# Fitting an antibody Fv to a tryptophan-bearing helix of a Dinghuibacter Sigma-70-like protein

A tryptophan on a helix, with acidic side chains nearby, is the landmark of this site on a Sigma-70-like protein from Dinghuibacter. All structures and binding changes here come from computer prediction, and none from the lab.

Target, possibly a single domain: MKERNTHLLDVADVPEDTLISLMKAGETKAYRYFFWEYADYVNTLAHSLLSNPEDAQVVMQQIMRDVWTKRKTSWLKAPLKPFLYREVYRQCQPFLEGKRRASLLGRLFRP

Starting Fv: VH: EVQLQQSGPELVKPGASVKMSCKASGYTSTSSPMHWVKQKPGQGLEWIGYIYIPYDETKYNEKFKGKATLTSDKSSSTAYMELSSLTSEDSAVYYCARGYAMAYWGQGTLVTVSA VL: DIVMTQSPATLSVTPGDRVSLSCRASQSISLFLHWYRQKSHESPRLLIKYASSLQSGIPSRFSGSGSGSDFTLSINSVEPEDVGVYYCQNDSSDPETFGSGTKLEIK

This is the structural model for those sequences.
């Protein structure tokens, strides 16, 4: 992945507060822009934590659904990448905890 | 710095087709759409459509369905537009432009349709 | 199609003047309104996005206001380099549409 150049930060050229405001107003085109801008970022982060593309997709889809369904609450807030990073980490934990338990139980039952 | 480099001018006959290119250079986000815009000499701007390259997703102005075909080559960061069944009404400058708002514009490709 | 109506068609000004350009949409487009300037023989350049957000690299003398169907581009002190045609653009629905433009010229 290439380094983000500060001279090019306005390439994501929907201001975040405007994007959030438009989604809160029910503008589905703003949600499409949000999805285009952030879905791959979310999926890549989830995949790096879970090492399973199907589980990463589940997490990404759930986060995208949460953004829309909770769009009118204080939960959704700028800056968006830090917010989404925390959500990815939080929503991946059940998958990681389940894997640790299964691995531990597998080792105990298969000495 | 973002730059969009378009292919050179085209002089073509009525009934023919032309395919032009728009190549992005410099560091760019791939998450924003690439738009195509027509401007006839001395006239205003007319939106043709966009392509969202990561998903190969296109949207067209209905006026240009059947006239324009938008494609891309993700590996080279190049977008293409093909215009078919050319007539004198297709003589114009064609711009590519990138962004949710069109923040970056190519230099334009002049198409002249002449008998 | 959403029709974007710009006024005036031509505006002749003196450097230093404050000017306002009007853009009206035939139906509400919320904040999906962008402003461009096109100088002679050049590509359009984005000035204002989403009604009021100044594009990076654009001088602060430019500002935008409005929402819904009535929008204004303001230049608080016109400079000679501001000569060109100004277009507003609807981005709310298909097809995206441009206004017919306002030509800004120096007296």
């Amino acid at each position: 992945m290439k380094e983000r150049n500060t001279h090019l930060l306005d390439v994501a050229d929907v201001p975040e507060d405007t994007l959030i405001s438009l989604m809160k107003a029910g503008e589905t085109k703003a949600y499409r822009y949000f999805f285009w801008e952030y879905a791959d970022y979310v999926n890549t982060l989830a995949h790096s934590l879970l090492s399973n593309p199907e589980d990463a997709q589940v997490v990404m889809q759930q986060i995208m659904r949460d953004v829309w369904t909770k769009r009118k609450t204080s939960w959704l807030k700028a800056p968006l990448k830090p917010f989404l990073y925390r959500e990815v980490y939080r929503q991946c934990q059940p998958f990681l905890e389940g894997k640790r338990r299964a691995s531990l139980l597998g080792r105990l039952f298969r000495p | 710095e973002v730059q969009l480099q378009q292919s050179g001018p085209e002089l073509v006959k009525p009934g023919a087709s032309v395919k032009m290119s728009c190549k992005a250079s410099g560091y760019t986000s791939t998450s924003s759409p690439m738009h195509w815009v027509k401007q006839k000499p001395g006239q205003g701007l007319e939106w043709i459509g966009y392509i969202y390259i990561p998903y190969d997703e296109t949207k067209y102005n209905e006026k240009f369905k059947g006239k324009a075909t938008l494609t891309s080559d993700k590996s080279s960061s190049t977008a293409y537009m093909e215009l078919s069944s050319l007539t004198s009404e297709d003589s114009a400058v064609y711009y590519c432009a990138r962004g949710y708002a069109m923040a970056y514009w190519g230099q334009g490709t002049l198409v002249t349709v002449s008998a | 199609d959403i029709v974007m109506t710009q006024s005036p068609a031509t505006l002749s000004v003196t450097p230093g003047d404050r000017v306002s350009l009007s853009c009206r949409a035939s139906q509400s487009i919320s904040l999906f309104l962008h402003w461009y300037r096109q100088k002679s023989h050049e590509s359009p350049r984005l000035l204002i996005k989403y009604a009021s957000s100044l594009q990076s690299g654009i001088p602060s003398r430019f500002s935008g206001s409005g929402s819904g169907s009535d929008f204004t581009l303001s230049i608080n002190s016109v400079e000679p380099e501001d000569v060109g045609v100004y277009y507003c653009q609807n981005d709310s629905s298909d097809p995206e549409t441009f206004g017919s433009g306002t030509k800004l010229e120096i007296k």

Numbering runs sequentially along each chain, without an antibody scheme. Each variant is built on and compared with the template, the best design so far.

## CDR-L1, CDR-L2 and heavy-chain Tyr27

With light-chain p.Ser30Gly + p.Phe32Tyr, predicted binding is much weaker. In the template, light-chain Ser30 grazes target Leu22 and Glu27, while light-chain Phe32 rests against both and against target Lys29. Glycine loosens a loop and tyrosine adds a hydroxyl to accommodate, but without a reliable pose neither can be blamed.

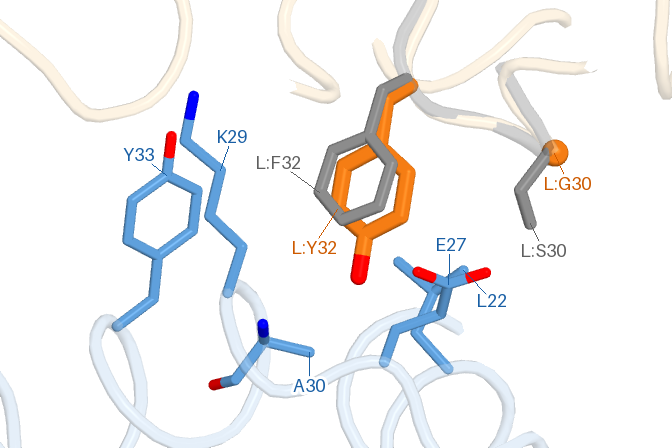
Light-chain p.Ser30Gly + p.Phe32Tyr laid onto the template's pose near target Leu22, Glu27 and Lys29, with old side chains gray, new ones orange and target residues blue. Only one of the repeated predictions is pictured each time, with dashes for its possible hydrogen bonds; the text goes by what most predictions agree on, which may be fewer bonds.

Heavy-chain p.Tyr27Trp + light-chain p.Tyr50Gly ranks far lower, with no dependable pose. The template's heavy-chain Tyr27 leans on target Arg4, and its light-chain Tyr50 covers target Val14, Pro15 and Thr18. Glycine plausibly leaves that patch bare.

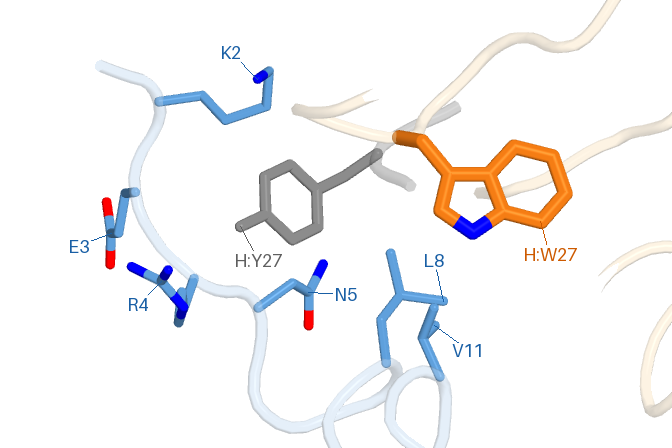
Heavy-chain p.Tyr27Trp laid onto the template's pose near target Glu3, Arg4 and Asn5.

Heavy-chain p.Tyr27Arg + light-chain p.Ser53Arg comes out behind in the prediction. Heavy-chain Arg27 loses the contact with target Arg4, perhaps through charge repulsion. Light-chain Arg53 only brushes target Asp13, where serine brushed Pro15 and Thr18. The pose shifts, pulling heavy-chain Tyr55 off target Trp36.

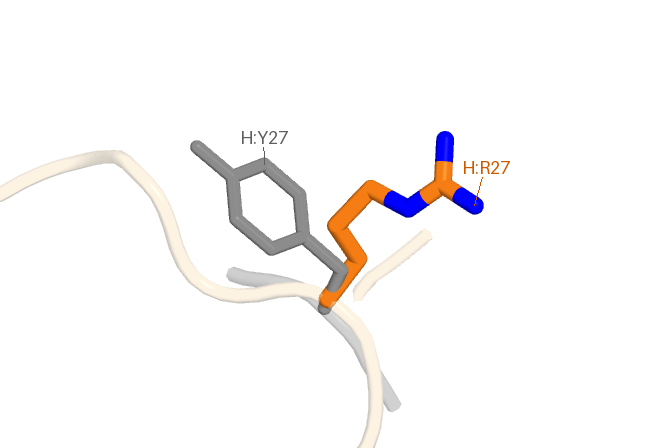
Heavy-chain p.Tyr27Arg, with the old binder laid onto the new pose and no target residue close enough to draw.

## CDR-H3 and the neighboring light-chain loops

Heavy-chain p.Tyr27Leu + p.Tyr100Trp is strongly disfavored by the calculation, and its placement is uncertain. Heavy-chain Tyr100 normally nestles among target Asp13, Val14, Tyr33 and Trp36, hydrogen bonding to target Glu37 and, through its backbone, to Asp13. Tryptophan is bulkier and lacks the hydroxyl, though removing the ring beside target Arg4 may also matter.

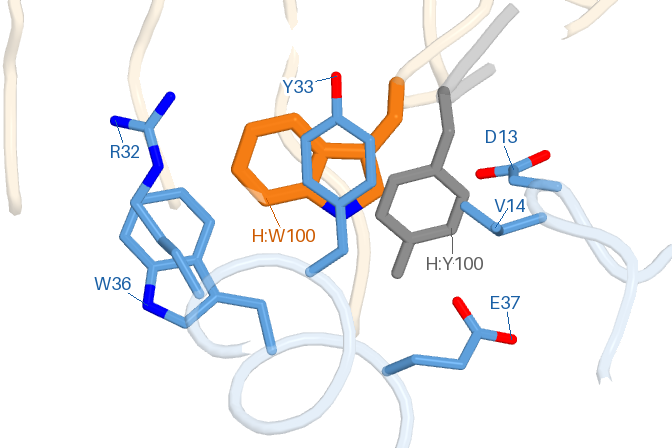
Heavy-chain p.Tyr100Trp among target Asp13, Tyr33, Trp36 and Glu37.

For heavy-chain p.Tyr100Pro + light-chain p.Ser30Glu + p.Ser92Phe, predicted binding is sharply reduced. No trustworthy pose emerges, so the explanation is guesswork. Proline has neither the aromatic ring nor a backbone NH to offer target Asp13, and glutamate puts negative charge near target Glu27. The replaced light-chain Ser92 only skims target Lys29.

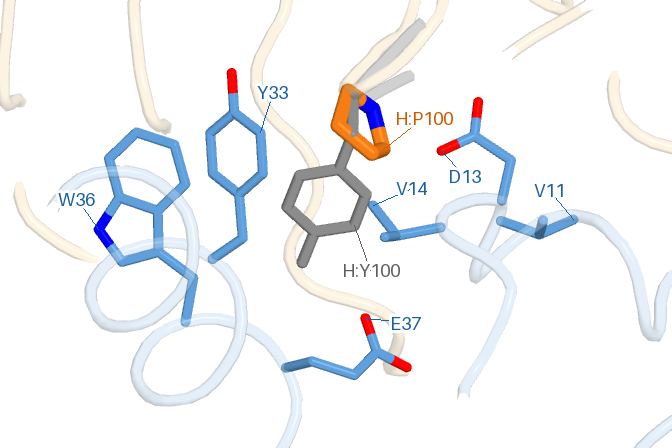
Heavy-chain p.Tyr100Pro laid onto the template's pose near target Asp13, Trp36 and Glu37.

Light-chain p.Tyr50Gln + p.Ser93Phe leaves predicted binding essentially unchanged, and the template stays. In a shifted pose, light-chain Gln50 keeps target Val14, trades Pro15 and Thr18 for Ala12 and Tyr33, and hydrogen bonds to Tyr33. Light-chain Phe93 loses serine's faint touch on target Lys29. Light-chain position 50 apparently can manage without a ring if its side chain still reaches the target.

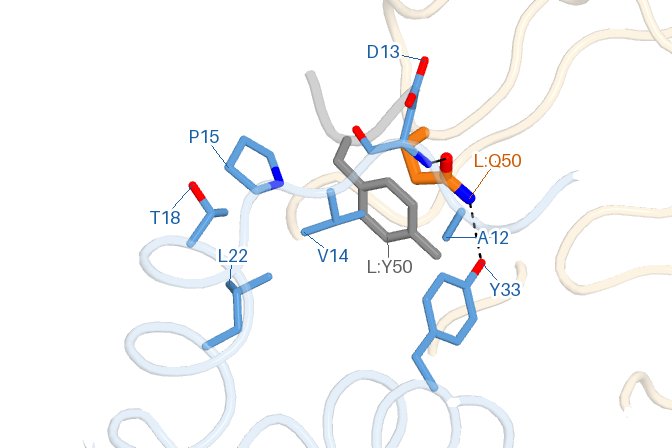
Light-chain p.Tyr50Gln beside target Ala12, Val14, Pro15 and Tyr33.

Heavy-chain p.Gly99Tyr + p.Tyr104Met falls far behind in the prediction and yields no convincing pose. Heavy-chain Gly99 lies near target Asp13, where a ring may not fit, and methionine replaces the ring that rests on target Val11.

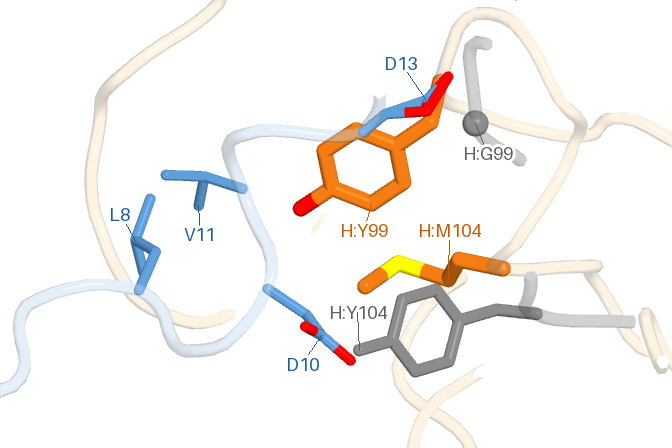
Heavy-chain p.Gly99Tyr + p.Tyr104Met near target Asp10, Val11 and Asp13.

## Around target Glu27 and Glu37

With light-chain p.Ser30Thr + p.Ser92Arg, predicted binding is stronger, and this becomes the template. Both serines made only glancing contacts. Now light-chain Thr30 hydrogen bonds to target Glu27, light-chain Arg92 forms a salt bridge with it, and both lie against it. A hydroxyl and a positive charge suit a carboxylate, although their separate shares are unknown.

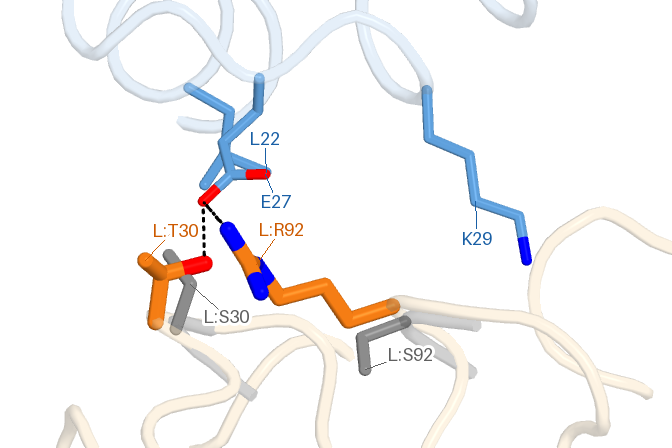
Light-chain p.Ser30Thr + p.Ser92Arg with target Leu22, Glu27 and Lys29.

Heavy-chain p.Ser29Leu + p.Tyr100Arg ranks much lower. Heavy-chain position 29 has no lasting target contact either way. Heavy-chain Arg100 forms a salt bridge with target Glu37 but loses tyrosine's contacts with target Asp13 and Val14, and the pose moves. The charge pair seems a poor substitute for a ring that spans the site.

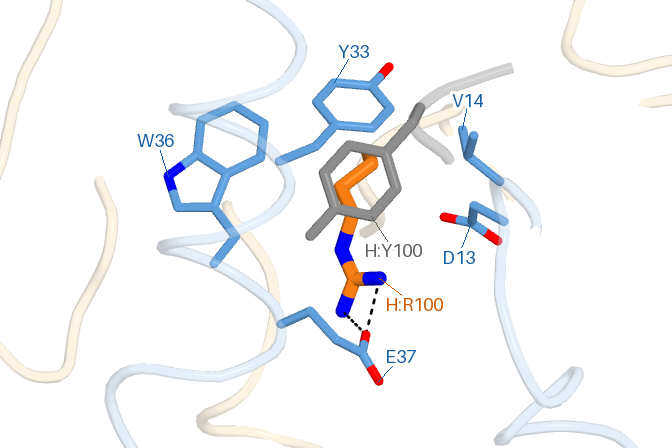
Heavy-chain p.Tyr100Arg with target Asp13, Val14, Trp36 and Glu37.

The calculation heavily disfavors heavy-chain p.Glu57Tyr + light-chain p.Leu31Lys + p.Arg92Phe and settles on no firm pose. Phenylalanine cannot keep the salt bridge to target Glu27, and lysine brings charge where leucine meets hydrophobic target Leu22. The effect of replacing heavy-chain Glu57, which only grazes target Trp36, cannot be separated out.

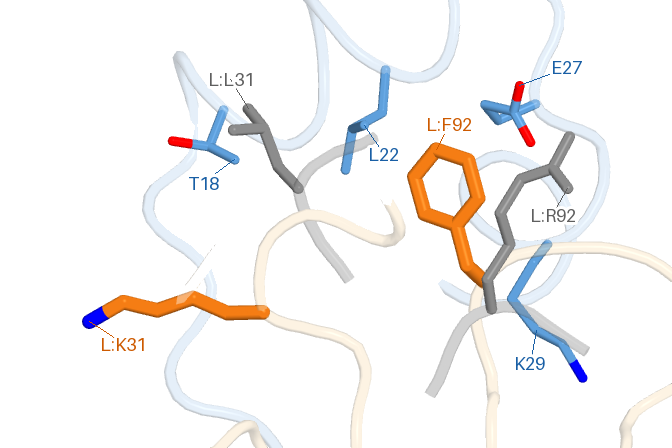
Light-chain p.Leu31Lys + p.Arg92Phe near target Thr18, Leu22, Glu27 and Lys29.

## The light-chain face and CDR-H2

For light-chain p.Leu31Met + p.Lys49Val, predicted binding is far weaker. As the pose shifts, light-chain Met31 meets target Thr18 instead of Leu22. Light-chain Lys49, a framework residue, had hydrogen bonded to the backbone of target Asp13 and rested on Pro15. Valine, short and without a side-chain donor, merely brushes target Ala12.

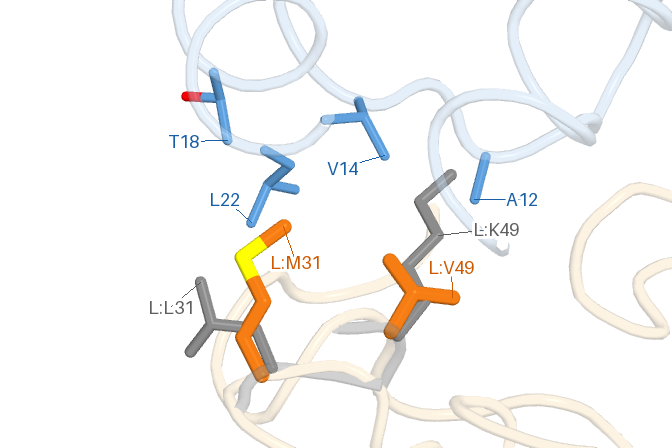
Light-chain p.Leu31Met + p.Lys49Val near target Ala12, Thr18 and Leu22, with the old binder laid onto the new pose.

Heavy-chain p.Tyr50Met + p.Pro54Lys + light-chain p.Asp91Ala comes out ahead in the prediction and is the new template. Heavy-chain Lys54 reaches target Asp40 for a salt bridge where proline had no steady contact, while heavy-chain Met50 touches target Trp36 more lightly than tyrosine did. Light-chain Ala91 keeps the backbone hydrogen bond to target Lys29 but gives up aspartate's salt bridge there and its hydrogen bond to target Tyr33. The new charge pair may outweigh these losses, but no variant isolates it.

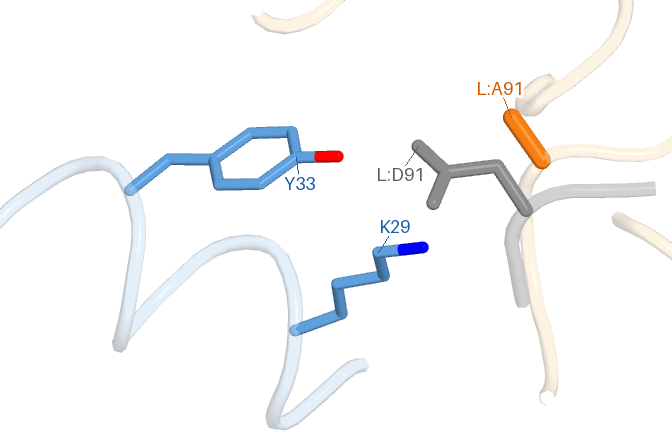
Light-chain p.Asp91Ala beside target Lys29 and Tyr33.

Light-chain p.Phe32Tyr + p.Ser53Tyr ranks lower. Light-chain Tyr32 gains a hydrogen bond to the backbone of target Ala30 but loses contact with target Tyr33, and light-chain Tyr53 settles onto target Pro15. The pose shifts, and heavy-chain Tyr100 lets go of target Trp36 and Glu37, probably costing more than the new contacts return.

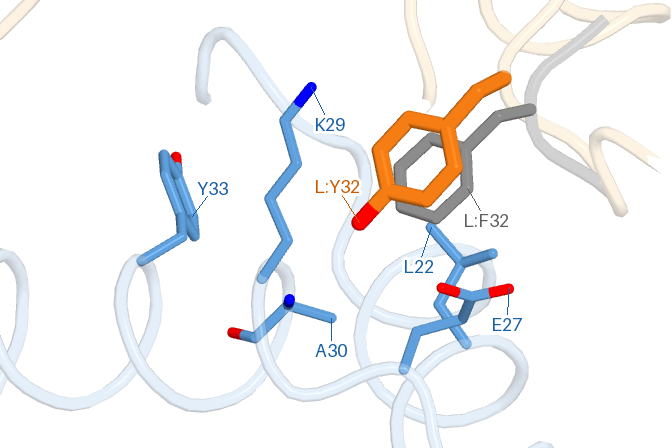
Light-chain p.Phe32Tyr among target Leu22, Lys29, Ala30 and Tyr33.

With heavy-chain p.Tyr55Val + light-chain p.Arg92Asp, predicted binding is greatly reduced, and no credible pose results. Valine removes a ring that lies on target Trp36 and hydrogen bonds to its backbone. Aspartate likely turns attraction to target Glu27 into repulsion.

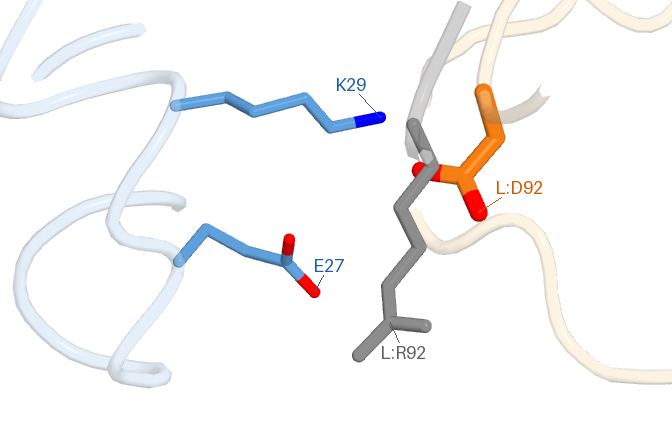
Light-chain p.Arg92Asp near target Glu27 and Lys29.

Heavy-chain p.Glu57Tyr + p.Ala103Asn is favored by the calculation and takes over as the template. Heavy-chain Tyr57 lies against target Arg32 as well as Trp36, which glutamate already touched. Heavy-chain Asn103 hydrogen bonds to target Asp13, which alanine only skimmed. Either may help, and the earlier setback involving p.Glu57Tyr plausibly came from its light-chain companions.

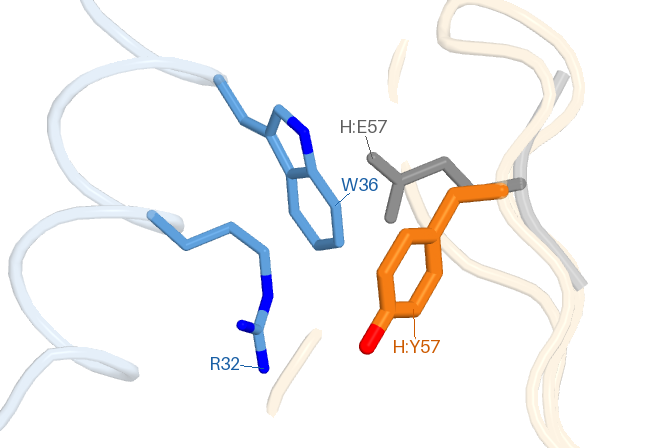
Heavy-chain p.Glu57Tyr beside target Arg32 and Trp36.

## The whole interface

The best design carries heavy-chain p.Tyr50Met + p.Pro54Lys + p.Glu57Tyr + p.Ala103Asn and light-chain p.Ser30Thr + p.Asp91Ala + p.Ser92Arg. Its predicted binding is far stronger than the starting Fv's, and its interface is modelled with confidence.

Final Fv: VH: EVQLQQSGPELVKPGASVKMSCKASGYTSTSSPMHWVKQKPGQGLEWIGMIYIKYDYTKYNEKFKGKATLTSDKSSSTAYMELSSLTSEDSAVYYCARGYAMNYWGQGTLVTVSA VL: DIVMTQSPATLSVTPGDRVSLSCRASQSITLFLHWYRQKSHESPRLLIKYASSLQSGIPSRFSGSGSGSDFTLSINSVEPEDVGVYYCQNARSDPETFGSGTKLEIK

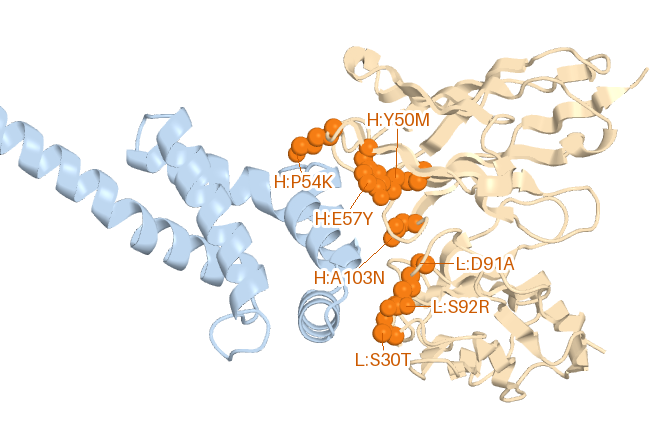
The final complex, with the target pale blue, the binder pale orange and side chains that differ from the start shown as orange spheres.

The predictions favor surrounding target Trp36 with tyrosines at heavy-chain 52, 55, 57 and 100. Heavy-chain Tyr100 also links target Asp13 to Glu37, and every variant replacing it ranks far lower, though always with other changes alongside.

Around that core, they favor positive charges or hydrogen-bond donors facing the target's acids: light-chain Thr30 and Arg92 at Glu27, heavy-chain Lys54 at Asp40, heavy-chain Arg98 at Asp10, and heavy-chain Asn103 and light-chain Lys49 at Asp13. Nonpolar light-chain Leu31 and Phe32 cover target Leu22, light-chain Tyr50 covers target Val14 and Pro15, and light-chain Glu96 pairs with target Lys29.

Because changes come in groups, the cautions are tentative. The predictions argue against acids facing target Glu27, bulk at heavy-chain 99, tyrosine at light-chain 32, and stripping light-chain 49 or 50 down to a small residue. A new contact seems to pay only when the hold on target Trp36 survives.